# Substitutions in a nanobody against a VbhA antitoxin domain

The starting design is a nanobody modelled lying along a mostly helical target, the antitoxin VbhA domain-containing protein of Suttonella indologenes. All structures and binding effects described here are computed, not measured.

Target sequence: MTASPITAKEKRIRLIAVNQVLNVIRGKGYEPSPAMRAAYDRYINGEIEWDMCKELVKKIAAKESQQNKSISGK

Starting nanobody: DVQLVESGGGLVQAGGSLRLSCAASGFTFSKFVMYWGRQAPGKGREWVSGIDPSGGETAYASSVKGRFTISRDNAKNTLYLQMNNLKPEDTALYYCVKLDYGDDDDGKYYWPDPYWGQGTQVTVSS

Co-folded model of the target and the binder:
Amino acid sequence: MTASPITAKEKRIRLIAVNQVLNVIRGKGYEPSPAMRAAYDRYINGEIEWDMCKELVKKIAAKESQQNKSISGK
Amino acid sequence: DVQLVESGGGLVQAGGSLRLSCAASGFTFSKFVMYWGRQAPGKGREWVSGIDPSGGETAYASSVKGRFTISRDNAKNTLYLQMNNLKPEDTALYYCVKLDYGDDDDGKYYWPDPYWGQGTQVTVSS
């Protein structure tokens, strides 16, 4: 559980920022897995902050690199 | 190279005001969401405020709402934070922040990775 709920304005700003990063990443030929998308959505919705989102996505990437995607869920 | 250089910090009495500036370069400033973050002594970094690329949409942490105002001047590539009615708990190193990305060394995986400036110190005395 994150510290406090965020406003619709903040969610829109977070969505724009995440989409800017995802557009660059997709331009490199990379599509985030469903688990990574879930982490981005948690940031957008205010459940986690930037540093936690980075840590989660890095963890998911390490797990997916070591395990096939059928194990990682969502 | 992205550069974010904050200025305008200082020592101020409780109830006072400061205006922070952030000079941005190395990217098309007007196309990006910008944030202010801060780090109080002995604590983790926290989000303070954000602003969309046009400046039309702003958001604030509940602890600063009504006291702080984020703005931007896209012609000058500058982000601002007007801080009013300052309190001792606002004492922190304040950072201008742009969301960017990192990767592994092999370019196989990517993640969001905020770029933080060097920071400007704000100290509020009681």
């Amino acid at each position: 559980m994150t510290a406090s709920p965020i406003t619709a304005k903040e969610k829109r700003i977070r969505l724009i920022a995440v989409n800017q990063v995802l557009n660059v990443i997709r331009g490199k030929g990379y599509e985030p897995s469903p688990a990574m998308r879930a982490a981005y959505d948690r940031y957008i919705n205010g459940e986690i902050e930037w540093d936690m989102c980075k840590e989660l996505v890095k963890k998911i990437a390490a797990k997916e690199s070591q395990q096939n995607k059928s194990i990682s869920g969502k | 190279d992205v550069q974010l250089v904050e200025s305008g910090g200082g020592l101020v009495q409780a109830g006072g005001s400061l205006r922070l500036s952030c000079a941005a370069s190395g990217f098309t400033f007007s196309k990006f969401v910008m944030y202010w973050g801060r780090q109080a002594p002995g604590k983790g970094r926290e989000w303070v405020s954000g602003i969309d690329p046009s400046g039309g949409e702003t958001a604030y942490a509940s602890s600063v709402k009504g006291r702080f105002t984020i703005s931007r001047d896209n012609a000058k590539n500058t982000l601002y934070l007007q801080m009013n009615n300052l309190k001792p708990e606002d004492t922190a190193l304040y950072y201008c922040v742009k969301l960017d990305y990192g990767d592994d060394d092999d370019g196989k995986y990517y993640w969001p990775d905020p770029y933080w400036g060097q920071g400007t110190q704000v100290t509020v005395s009681s």

Numbering runs sequentially along each chain. CDR1 and CDR2 mainly meet the target's helix from K9 to Q20, while the long CDR3 covers its V21 to Y30 stretch and reaches W50 and K54. Each variant is compared with the reference, the best design so far. Substitutions are always in the binder.

## 1. A59V and L99H

Would this pair bind more tightly or more loosely than the reference? Neither, by prediction. V59 in CDR2 adds contact with the target's I13. H99 in CDR3 gives up the target's nonpolar V21 for a hydrogen bond to its W50, perhaps an even trade.

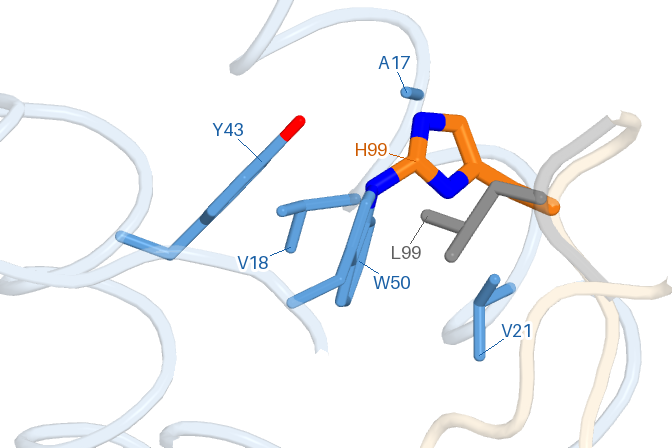
L99H near target A17, V21 and W50, with the old side chain gray, the new one orange and target residues blue. Only one of the repeated predictions is pictured each time, with dashes for its possible hydrogen bonds; the discussion ignores those that don't recur across predictions.

## 2. P114M

Say we engineer P114M into CDR3: gain, loss or no real change? A predicted gain, making this the reference. Methionine packs on the target's W50 as proline did, while the binder's D113 backbone gains a hydrogen bond to W50 and its R45 pairs with target D51. Removing proline's constraint may let the loop resettle.

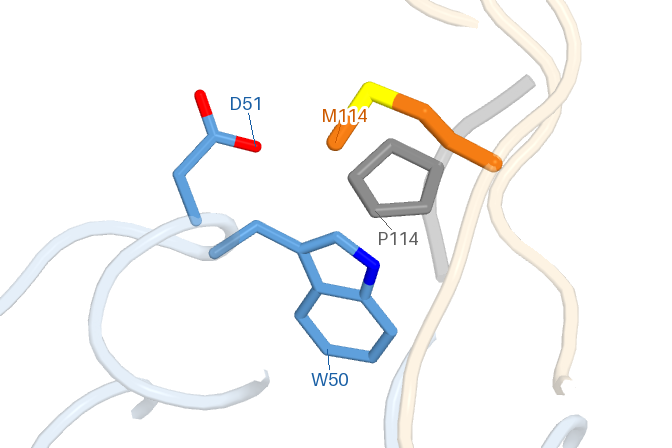
P114M beside target W50 and D51.

## 3. L99M

Would L99M leave the binder binding any differently? Yes, more weakly in the model. Methionine adds the target's A17 to leucine's W50 contact, but the binder's V33 and Y35 lose target I13, and the salt bridge to D51 disappears. These indirect losses may outweigh the extra packing.

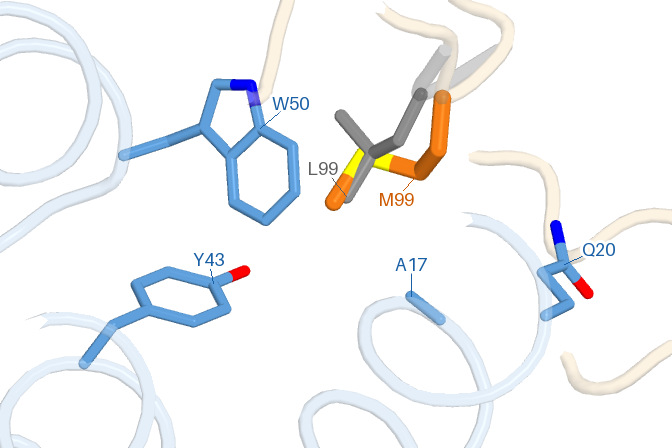
L99M with target A17 and W50.

## 4. V33L, L99A and Y110I

Is the hold tighter or looser with these three? Far looser, the prediction says. L33 in CDR1 loses the backbone hydrogen bond to target Q20, small A99 leaves target W50, and I110 in CDR3 exchanges target K28 and Y30 for V24. Any of these could contribute.

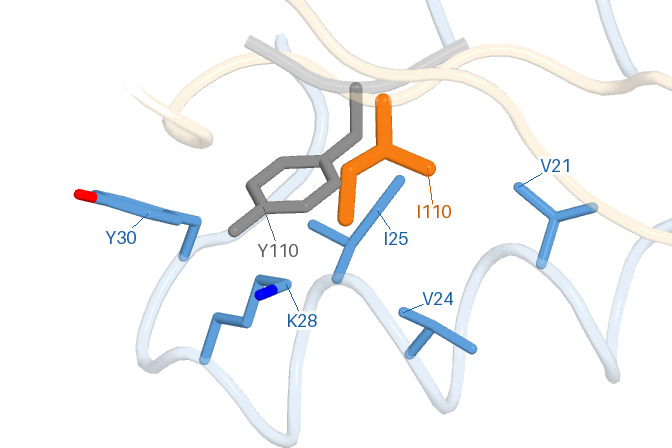
Y110I near target V24, I25, K28 and Y30.

## 5. Y35W, L99M and P112L

Do these substitutions bring a gain, a loss or little change? A computed gain, and all three are carried forward. W35 in CDR1 trades a hydrogen bond to target Y43 for one to E10, and spreads over R14 and A17. L112 in CDR3 reaches the target's V18, V21 and L22 and bonds to Y40 through its backbone. M99 now also covers V18 and V21. It was unfavorable alone, so its value may depend on its neighbors.

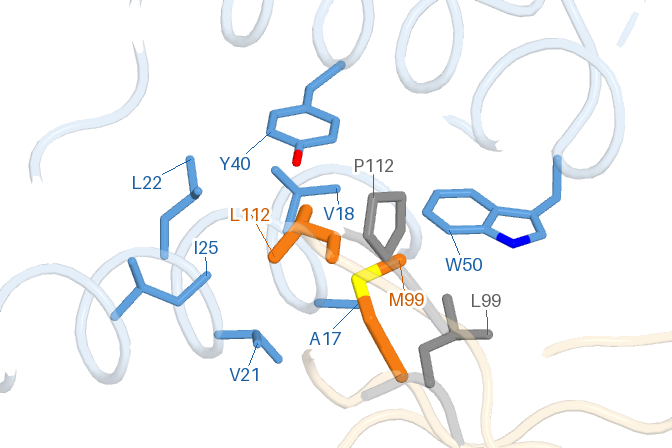
P112L and L99M among target V18, V21, L22, Y40 and W50.

## 6. K31D

Does K31D in CDR1 make any difference to binding? Essentially none is predicted. This position hydrogen-bonds to target Q20 through its backbone, which probably explains why reversing the charge matters so little.

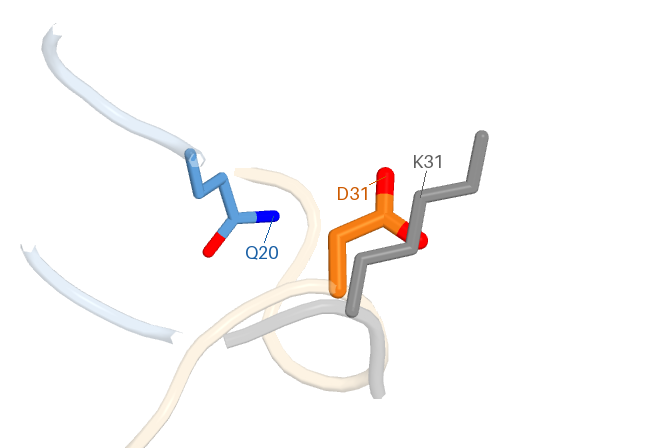
K31D beside target Q20.

## 7. D100S and K108G

Would this CDR3 pair bind more tightly or more loosely? More tightly, as modelled, and it becomes the reference. Before and after, position 100 only grazes target V21, and 108 target Y30. The binder's D104 gains a hydrogen bond to target S65, but other contacts go, leaving the improvement largely unexplained.

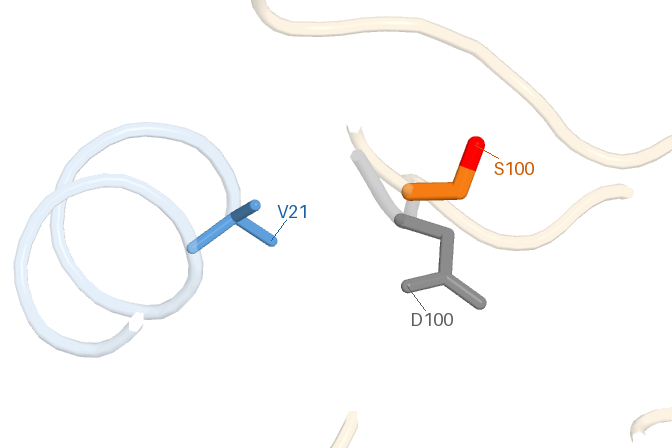
D100S near target V21.

## 8. G108D, Y110F and L112F

Suppose we make these three: gain, loss or neither? A large predicted loss. D108 stays peripheral and F110 keeps tyrosine's partners, but F112 loses target L22 and the backbone bond to Y40. A rigid ring may fit that patch poorly, though its effect is not isolated.

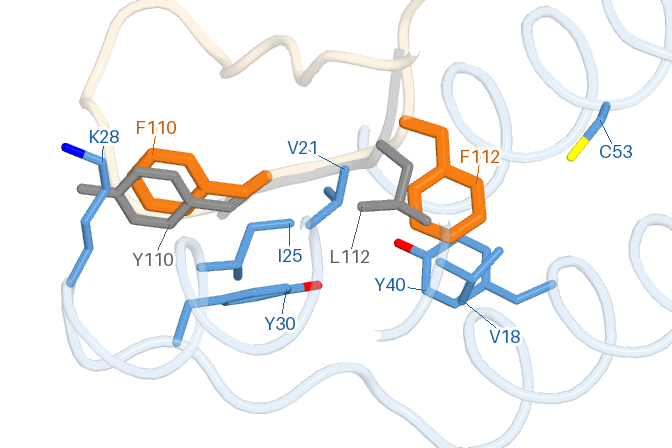
L112F and Y110F with target V21, I25, Y30 and Y40.

## 9. W35R, T58W and M114V

Would binding differ with this combination? Hardly, by prediction, although the pose shifts. R35 forms a salt bridge with target E10 but gives up tryptophan's packing and sits near the like-charged R14, effects that may offset each other. W58 in CDR2 stays marginal, and V114 keeps target W50 but loses Y43.

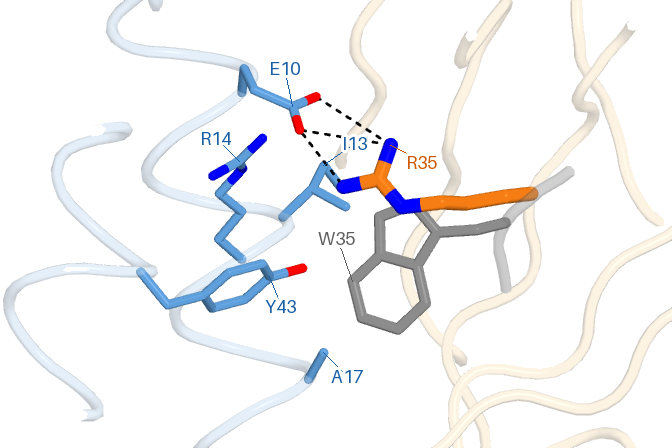
W35R near target E10, I13 and R14.

## 10. W35Y and L112G

Is this variant a tighter or a looser binder? Much looser, in the calculation. Y35 returns to target Y43, abandoning the E10 to A17 face. G112 has no side chain to cover the target's V18, V21 and L22. Tyrosine served at 35 in earlier references, so the emptied patch is a plausible main cause, though unproven.

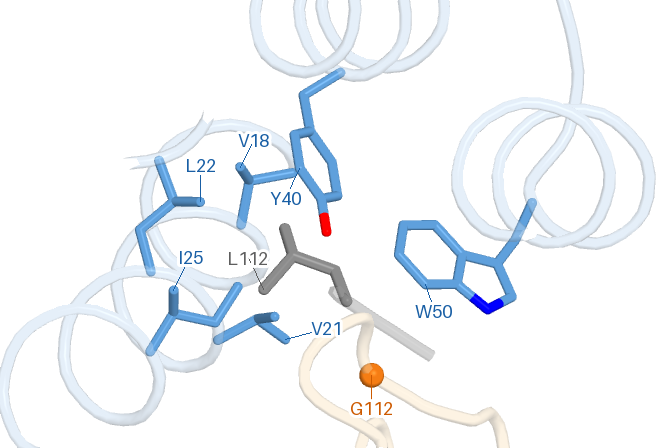
L112G with target V18, V21, L22 and Y40.

## 11. Y109D and Y110T

Put these into CDR3: does binding gain, lose or hold? It is predicted to lose. The tyrosines covered the target's I25, K28, Y30 and E64. Their smaller, polar replacements lie toward its K58 instead, and the binder's W111 moves onto I25 and Y30, apparently an incomplete repair.

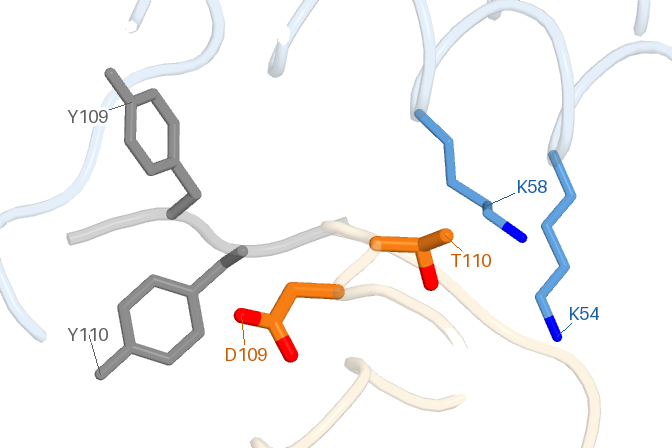
Y109D and Y110T near target K54 and K58, with the old binder laid onto the new pose.

## 12. K31Y

Would K31Y change how strongly the binder holds? Not appreciably, as computed. Tyrosine keeps the backbone bond to target Q20 and adds packing there, again suggesting that this side chain matters little.

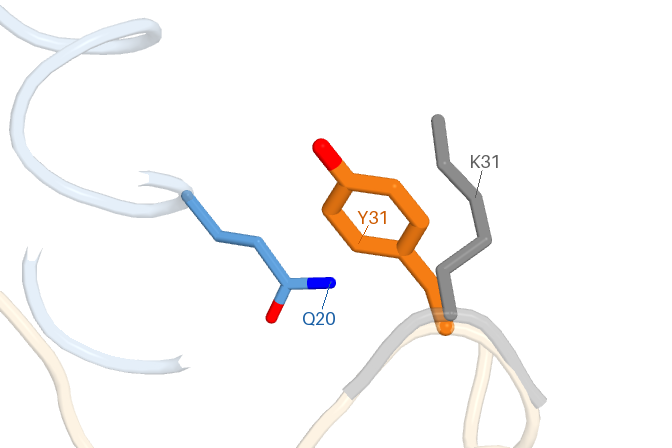
K31Y beside target Q20.

## 13. F32Y and G108R

Do these tighten or loosen binding? Neither; the modelled binding is about equal. Y32 in CDR1 packs more closely on target Q20, while R108 merely brushes target Y30. Both seem to lie at a tolerant rim.

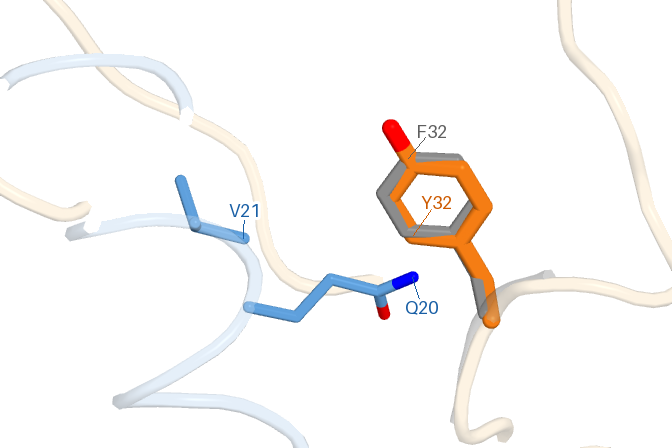
F32Y near target Q20 and V21.

## 14. K31E, Y101T and M114W

Say we introduce all three: gain, loss or no change? A predicted loss. E31 keeps its backbone bond, and W114 extends onto target C53 and K54. In CDR3, however, T101 retains only target I25, losing V21, V24 and the hydrogen bond to K28. Removing that broad ring is a likely cost.

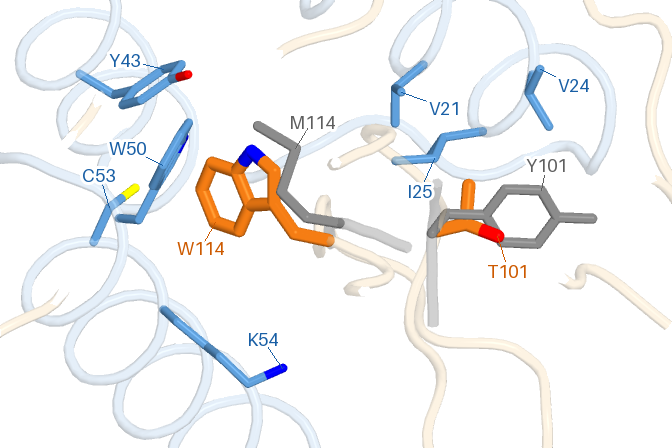
Y101T and M114W with target V21, V24, I25 and W50.

## 15. G50K, D52N and M99Y

Would this variant bind any differently? Yes, far more weakly by prediction, and no reliable pose emerges. In the reference, CDR2's G50 and D52 skim the target near I13, while M99 nestles against its A17, V18 and V21. Lysine or tyrosine might crowd these spaces, but no contacts are available to check this.

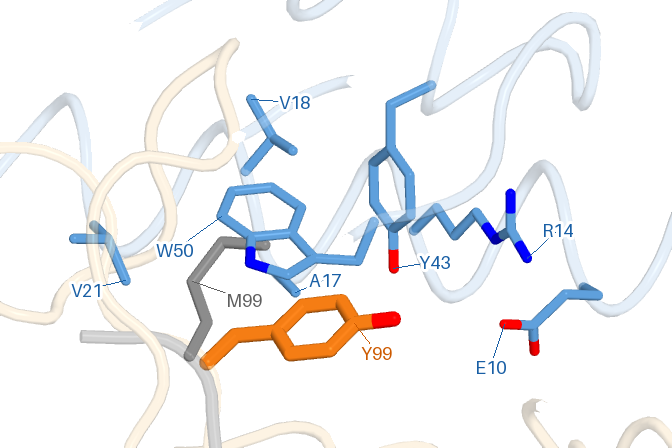
M99Y near target A17, V18 and V21, with the variant laid onto the earlier design's pose.

## 16. D106P

Does D106P in CDR3 bind more tightly or more loosely? More loosely, the model indicates. Aspartate formed a salt bridge with target K69, whereas proline makes no lasting contact, and the binder's nearby D104 loses target S65. Both lost charge and a stiffer loop could matter.

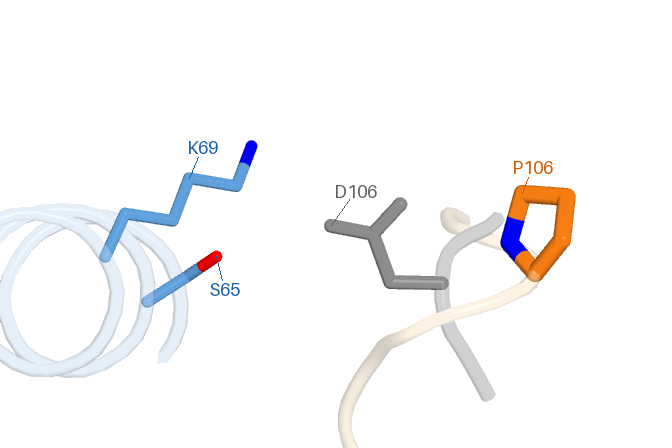
D106P near target S65 and K69.

## 17. D104P and Y110F

What does this pair yield: gain, loss or no change? A computed loss. P104 drops the hydrogen bond to target S65, and F110 keeps target I25 and K28 but loses Y30. Phenylalanine kept that contact in variant 8, so proline may be reshaping the loop.

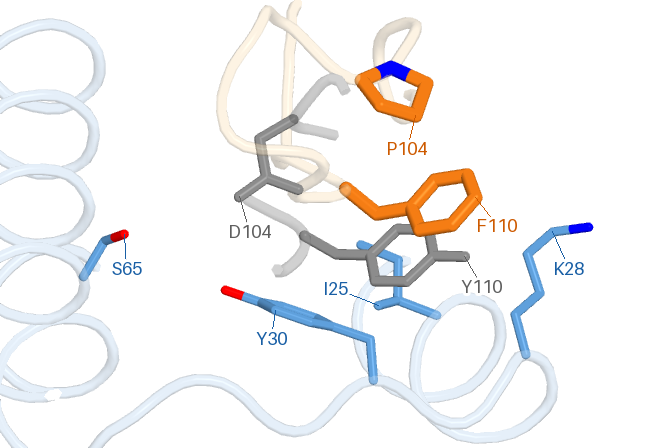
Y110F and D104P with target I25, K28, Y30 and S65.

## 18. W35D, I51W and Y109T

Would these alter binding? Yes, it is predicted to be far weaker, with no dependable pose. Aspartate replaces the ring beside the target's acidic E10, threonine replaces the ring on its Y30 and E64, and tryptophan enlarges a CDR2 position that hardly meets the target. Repulsion, lost packing or a strained fold are all possible.

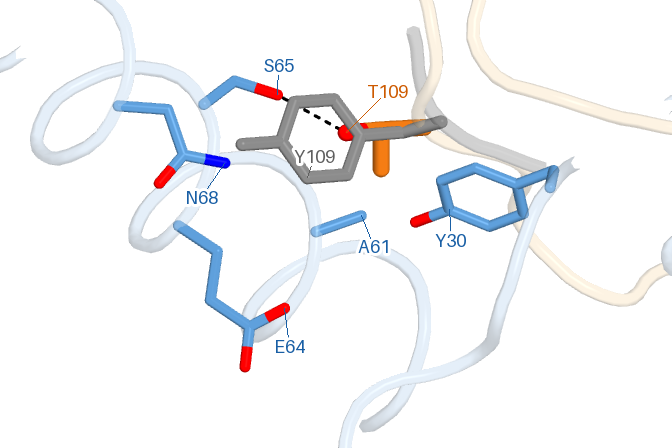
Y109T near target Y30 and E64.

## What the target wants from a binder

The best design is variant 7, carrying Y35W, L99M, D100S, K108G, P112L and P114M. It is predicted to bind far better than the start, with a confidently modelled interface.

Final nanobody: DVQLVESGGGLVQAGGSLRLSCAASGFTFSKFVMWWGRQAPGKGREWVSGIDPSGGETAYASSVKGRFTISRDNAKNTLYLQMNNLKPEDTALYYCVKMSYGDDDDGGYYWLDMYWGQGTQVTVSS

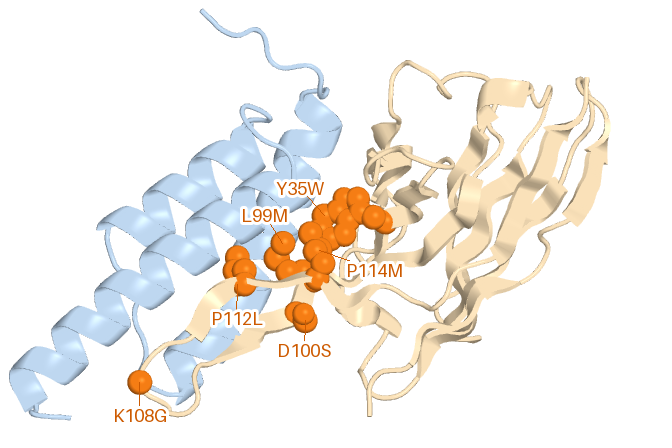
The final complex, with the target pale blue, the binder pale orange and side chains that differ from the start as orange spheres.

The predictions favor a nonpolar center: binder M99 and L112 together over the target's V18 and V21, and M114 on its W50. Binder W35 suits the E10 to A17 face, although a variant with arginine there fares similarly. Tyrosines at binder 101, 109 and 110 cover the target's V21 to Y30 stretch, and aspartates at 104 and 106 engage its S65 and K69. Binder positions 31, 32 and 108 appear tolerant.

The predictions disfavor proline at 106 and, on evidence from combined substitutions only, proline at 104, smaller replacements for the CDR3 tyrosines, glycine or phenylalanine at 112, and an acid at 35.